The target was an MGMT family protein from Kribbella: MDREEYVEAVLVAVESIPAGRVATYGDIAEYVGQGGPRQVGAVMREYGGAVGWWRVIRASGIPADEVLDQQIQLLRGDGIRVTNGKVNLREVRWNPEEQL

The starting binder was a nanobody, numbered sequentially here: QVQLQESGGGLVQAGGSLRLSCAVSGSTDKINMNDWYRQAPGKQRELVASLFKNGKGIYADSVKGRFTITRDNAKNTVYLQMNSLKPEDTAVYYCHALELFFSDEVTADQYWGQGTQVTVSS

Folding the sequences together gives this model.
């Protein structure tokens, strides 16, 4: 897909993550079917502040220190359990196939 | 570079109200979130309120319904309206801002004010 279509696909995917679920950057790339985590990040760099950026997390489930308080507070507001600064991806990982 | 300067702190009676201001200067167009933290003596600094660029506010449970964070973009000023103040709200209040960076993760540059004292007498 062209760049404009790719940007839209990434942002739609991120906006589609329901409250109470999370995706990794790699998950978004797999859902879109093109690119990798860094290409998703490049889209988020330009537009991510306008979408549910807190629902896209590291594969480790641990927010970076600089955003820890804000991301944890936002995720807890979504109803996600955060223990010792970590999200358990096995509990809350978004599977878009289940919601078709 | 972003610089933050708080004002409006002081002494207030319990049940009273106070509005804190945070003047934001420098490269402000890249700020994604504005926040207020507070730190009481002998306690850890805690996030009190956050304001998204789109105007959505989020609050710590201890202040929800009493405090309101707002921003005047024309003045580059963030406010914390504090109502129904309690002695437990006594703290140094810090203005804070995040510039988000996205790669295969989200990180940020953080910007801090110097703090303003709020004292709530019983």
């Amino acid at each position: 897909m062209d760049r404009e279509e790719y940007v839209e696909a990434v942002l739609v995917a991120v906006e589609s993550i329901p409250a109470g679920r999370v995706a990794t950057y790699g998950d978004i790339a797999e859902y879109v079917g093109q690119g990798g985590p860094r290409q998703v990040g490049a889209v988020m760099r330009e537009y991510g502040g306008a979408v549910g950026w807190w629902r896209v997390i590291r594969a480790s489930g641990i927010p970076a220190d600089e955003v820890l308080d804000q991301q944890i507070q936002l995720l807890r507001g979504d109803g996600i359990r955060v223990t010792n600064g970590k999200v358990n991806l096995r509990e809350v990982r978004w599977n878009p196939e289940e919601q078709l | 570079q972003v610089q933050l300067q708080e004002s409006g702190g002081g002494l207030v009676q319990a049940g009273g109200s106070l509005r804190l201001s945070c003047a934001v200067s420098g490269s402000t167009d890249k700020i994604n979130m504005n926040d207020w933290y507070r730190q009481a003596p002998g306690k850890q600094r805690e996030l009190v309120a956050s304001l998204f660029k789109n105007g959505k506010g989020i609050y710590a449970d201890s202040v929800k319904g009493r405090f309101t964070i707002t921003r005047d973009n024309a003045k580059n000023t963030v406010y914390l309206q504090m109502n129904s103040l309690k002695p437990e709200d006594t703290a140094v209040y810090y203005c804070h801002a995040l510039e988000l960076f996205f790669s295969d993760e989200v990180t940020a540059d953080q910007y801090w004010g110097q703090g303003t004292q709020v004292t709530v007498s019983s």

All structures, and every gain, loss or unchanged outcome, were computational estimates rather than measurements.

L100Q, in CDR3, was predicted to destabilize the complex. The leucine had packed on target W53, whereas the glutamine lay against target R45, and the nanobody shifted, losing contacts that included its L98 on target Q70. A polar amide was probably a poor partner for the indole. The starting design remained the parent sequence.

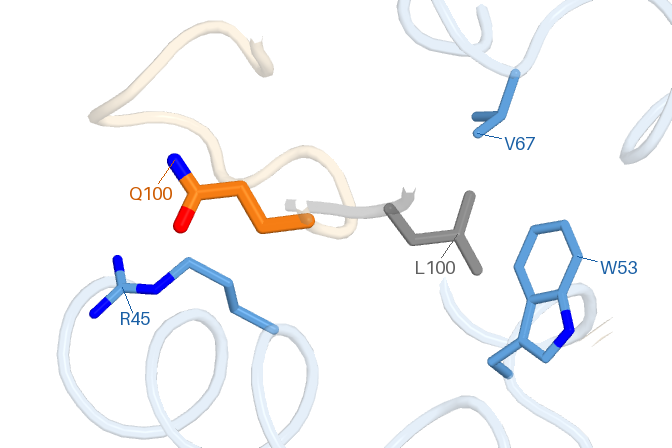
L100Q is shown with the old side chain in gray, the new one in orange, and target R45, W53 and V67 in blue. The close-ups each come from a single predicted structure, whose polar contacts are dashed; the text follows the consensus of the predictions, so the two can differ.

S103G was expected to hurt badly. The backbone of this CDR3 serine had hydrogen-bonded to that of target G41, and the mutant could not be placed reliably. Glycine can make the same bond, so the cost may have come from added loop flexibility.

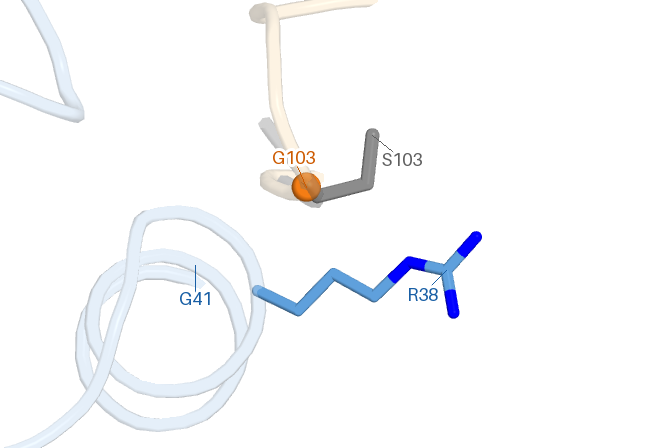
S103G is shown beside target R38 and G41.

In CDR1, M33R came out as strongly destabilizing in the prediction. Methionine had rested on target W53 and Q70, and with arginine no dependable binding mode emerged. A longer, charged side chain presumably fitted poorly there.

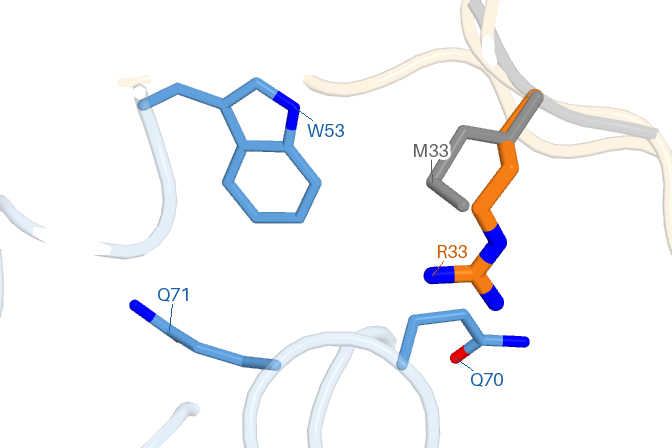
M33R is overlaid on the parent's pose, with target W53, Q70 and Q71.

A large loss of stability was predicted for L100I, which left the nanobody's position uncertain. Isoleucine is as hydrophobic as leucine, so packing on target W53 seemed to depend on shape too, with branching next to the backbone perhaps distorting the loop.

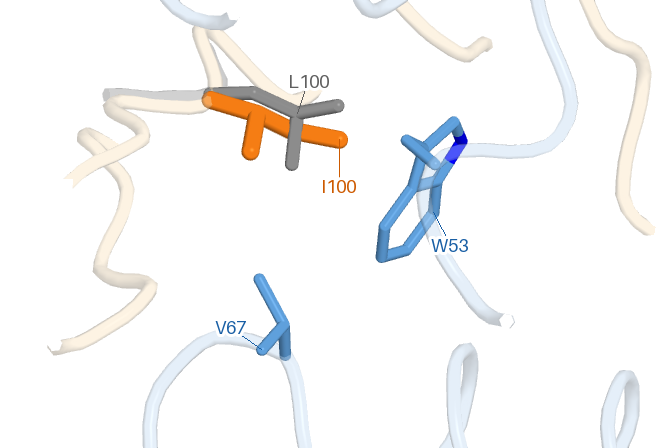
L100I is shown near target W53 and V67.

L100H was expected to hurt. Like glutamine, histidine traded target W53 for R45, and in the shifted complex binder Y37, F52 and L98 lost their packing on target D69, W54 and Q70, respectively. New contacts elsewhere apparently did not compensate, suggesting that leucine helped hold the wider interface in register.

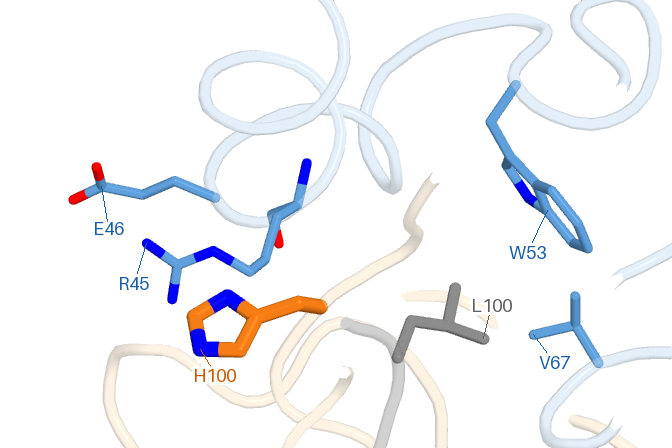
L100H appears among target R45, E46, W53 and V67.

F102G was predicted to destabilize the complex severely. This CDR3 phenylalanine had nestled among target G41, M44, R45, G48 and W53, and without its ring the modelling found no convincing arrangement. The substitution probably removed a major hydrophobic anchor while also loosening the loop.

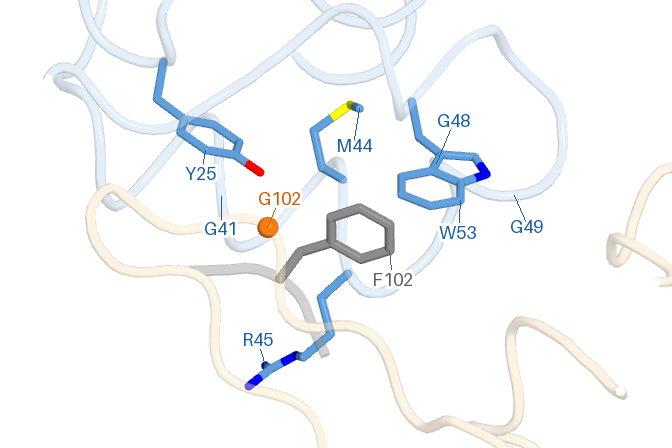
F102G is shown with target residues including G41, M44, R45, G48 and W53.

D35G+Y59F, spanning CDR1 and CDR2, was expected to make little difference and was not kept. Glycine gave up the aspartate's hydrogen bond and packing with target Q70. Position 59 went from a backbone hydrogen bond with target Q73 to a glancing contact, while binder D104 picked up target R38. The lost bonds may have been dispensable, although opposing effects could have cancelled.

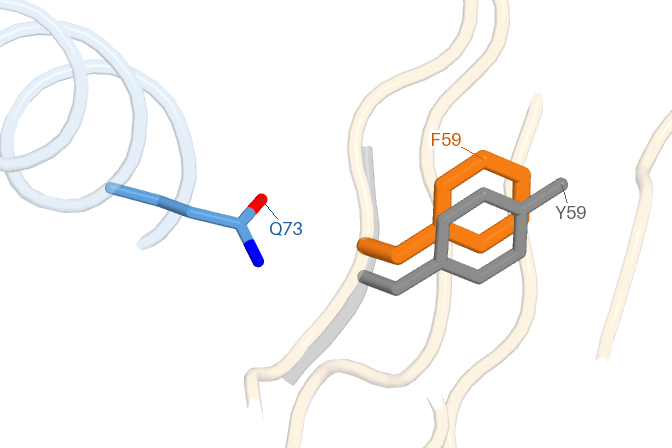
Y59F is shown next to target Q73.

A108G, in CDR3, was predicted to stabilize the complex, and this mutant became the parent sequence. Alanine and glycine alike only grazed target E66 and V67. Elsewhere, binder L98 gained packing on target V67, and binder Y59 lost its backbone hydrogen bond to target Q73. Glycine may have let the loop settle better, but its own contacts did not explain the gain.

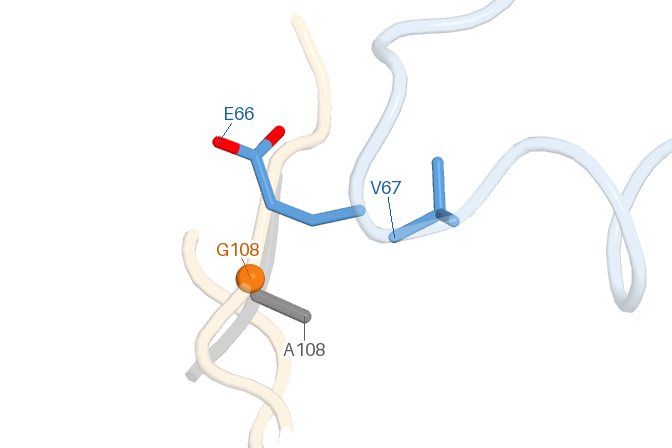
A108G is shown alongside target E66 and V67.

L98F was expected to hurt considerably. The CDR3 leucine had sat against target V67 and Q70, and the mutant had no well-defined placement. The rigid aromatic ring was probably too bulky for that space.

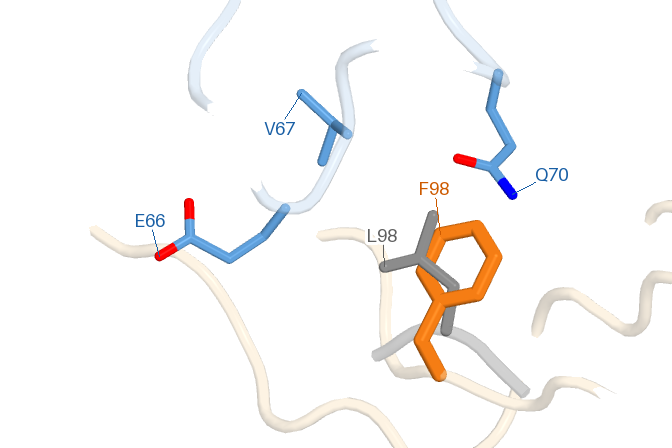
L98F is superimposed on the parent's pose, with target E66, V67 and Q70.

For D35K, the prediction was marked destabilization. The aspartate had hydrogen-bonded to and packed on target Q70, whereas lysine yielded no trustworthy complex. Since glycine had been tolerated here, albeit alongside Y59F, lysine's length or positive charge was a likelier cause than the missing bond alone.

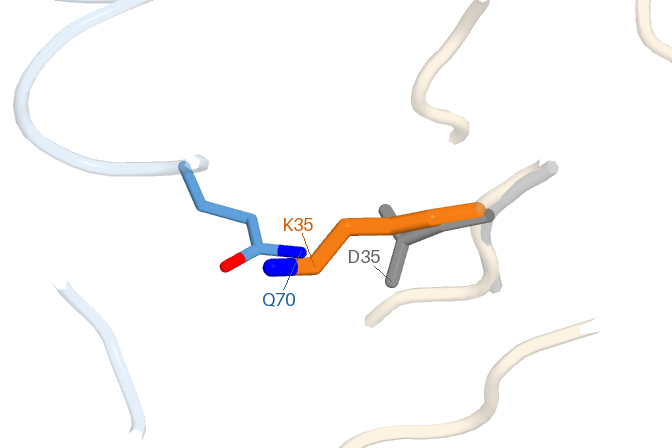
D35K is laid onto the parent's pose beside target Q70.

L100H+D104L was predicted to destabilize the complex. Leucine at 104 kept the aspartate's contact with target P37 and added Y25, but histidine again left target W53 for R45. The nanobody moved, and its framework Y37 lost both its hydrogen bond and its packing with target D69. L100H had already been unfavorable alone, so the effect of D104L remained unresolved.

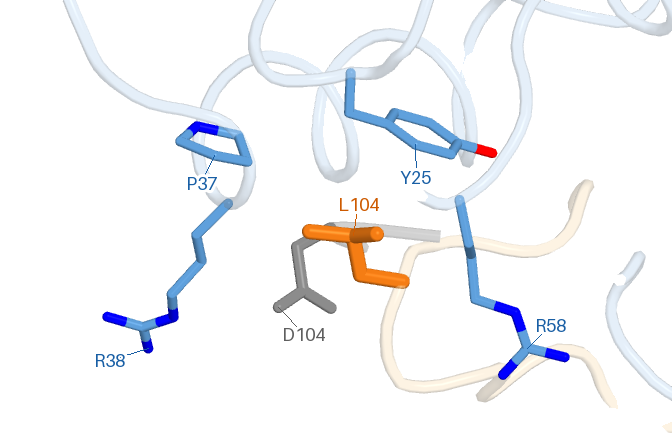
D104L is shown with target Y25, P37, R38 and R58.

I58V, in CDR2, was expected to help, and it joined A108G in the parent sequence. Valine packed on target Q73 and L74 just as isoleucine had. The smaller side chain may have fitted more comfortably against this helix, though the unchanged contacts offered no clear reason.

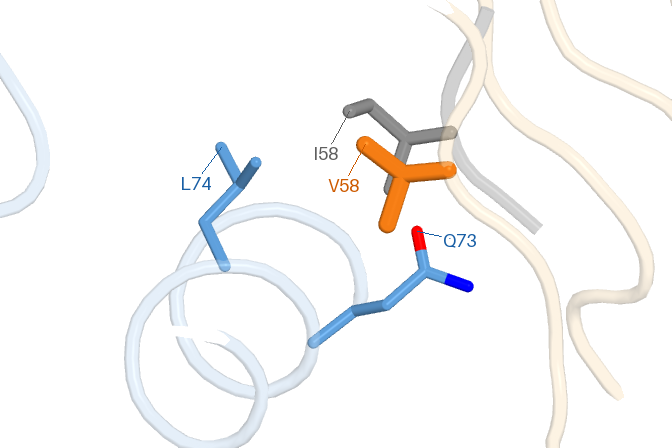
I58V is shown against target Q73 and L74.

With E105N, predicted stability fell sharply. Asparagine still touched target R58 but could not form the CDR3 glutamate's salt bridge. Binder F102 also lost a backbone hydrogen bond it had made to target R45 in the parent sequence, and binder D104 came off target P37. The charge pair therefore seemed to pin the neighboring stretch of loop as well.

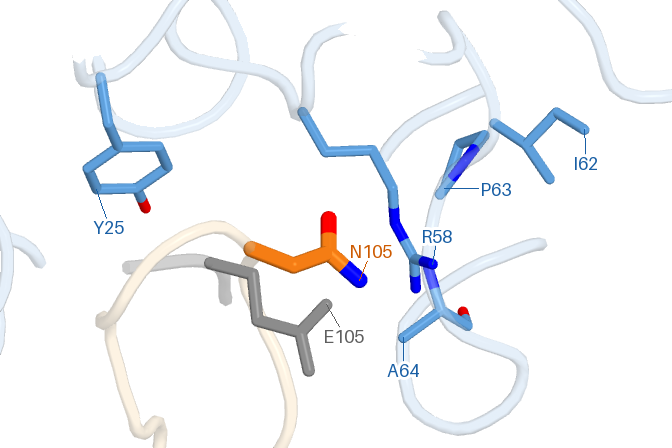
E105N appears with target Y25, R58, I62, P63 and A64.

F102W was expected to hurt a great deal. Tryptophan kept the packing on target M44, R45, G48 and W53 and even reached Y25, but the backbone hydrogen bond to R45 disappeared. The nanobody shifted, bringing CDR2 against target G49 while separating binder Y37 from target D69. The larger ring apparently found room only at the expense of the rest of the interface.

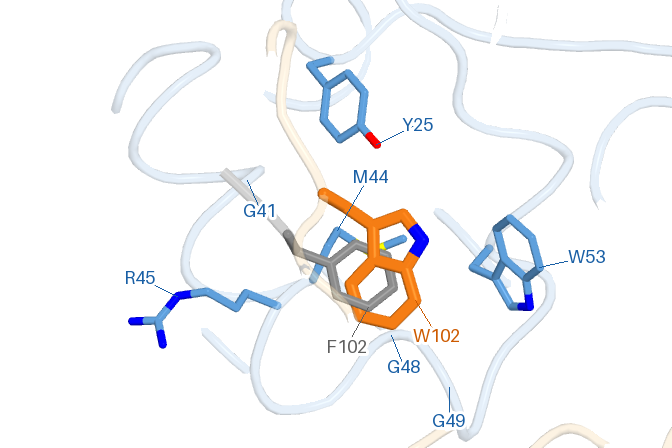
F102W is shown among target residues including Y25, M44, R45, G48 and W53.

T107S was computed to be destabilizing. The CDR3 threonine had packed on target A64, whereas serine merely brushed A64, E66 and V67. Both residues carry a hydroxyl, so the missing methyl group was the likely cause.

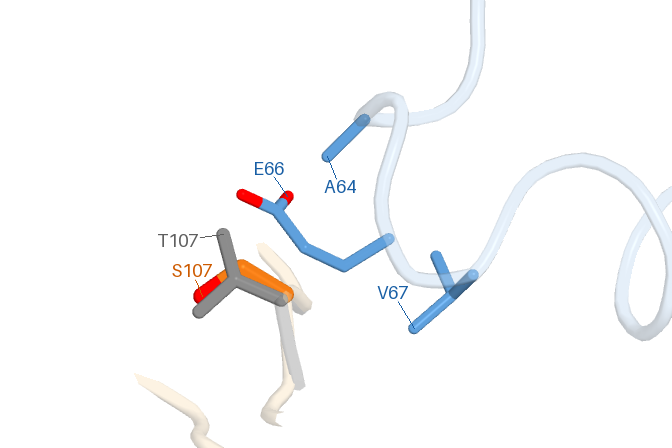
T107S is shown near target A64, E66 and V67.

F52L+Q110N was predicted to stabilize the complex, and both substitutions were carried forward. In CDR2, leucine preserved the phenylalanine's packing on target W54 and L74. In CDR3, asparagine replaced the glutamine's packing on target E66 with a hydrogen bond to that residue's backbone. Binder M33 regained contact with target W53, while binder V106 lost target V67. The new bond or the smaller hydrophobic side chain could have been responsible, but neither substitution was tried alone.

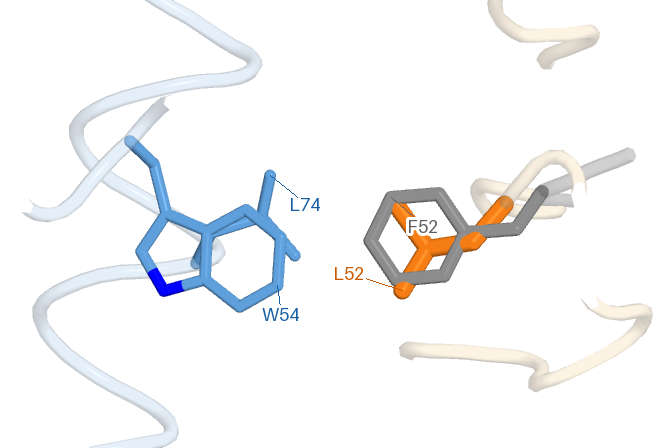
F52L is shown beside target W54 and L74.

The best design overall, F52L+I58V+A108G+Q110N, was predicted to form a far more stable complex than the starting nanobody, with a confidently modelled interface. Its sequence was: QVQLQESGGGLVQAGGSLRLSCAVSGSTDKINMNDWYRQAPGKQRELVASLLKNGKGVYADSVKGRFTITRDNAKNTVYLQMNSLKPEDTAVYYCHALELFFSDEVTGDNYWGQGTQVTVSS

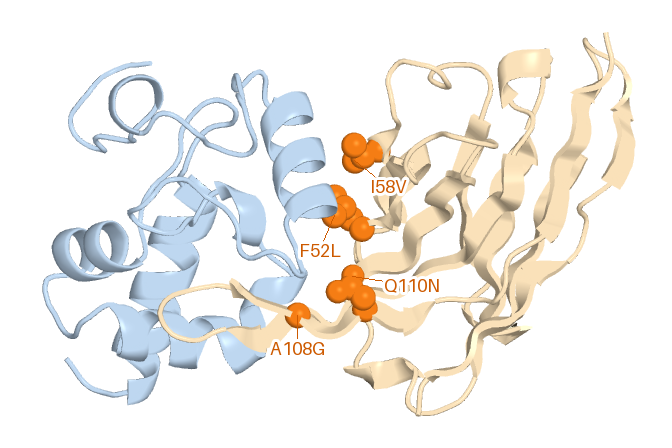
The final complex is shown with the target in pale blue, the binder in pale orange, and the side chains that differ from the start as orange spheres.

Taken together, the predictions favored a binder whose CDR3 laid closely fitting hydrophobic side chains on the target: F102 among M44, R45, G48 and W53, L100 on W53, and L98 on V67 and Q70. They also favored an acidic residue at 105 opposite target R58, serine at 103 with its backbone bonded to target G41, and threonine at 107 against target A64. Outside that loop, binder M33 covered target W53, Q70 and L74, and binder Y37, which was never varied, hydrogen-bonded to target D69 and Q70.

Around this core, the preference was for modest trimming: glycine at 108, valine at 58, and leucine at 52 paired with asparagine at 110. The changes to avoid were extra aromatic bulk at 98 or 102, polar or beta-branched replacements at 100, glycine at 102 or 103, long positive side chains at 33 or 35, and loss of the charge at 105 or the methyl at 107.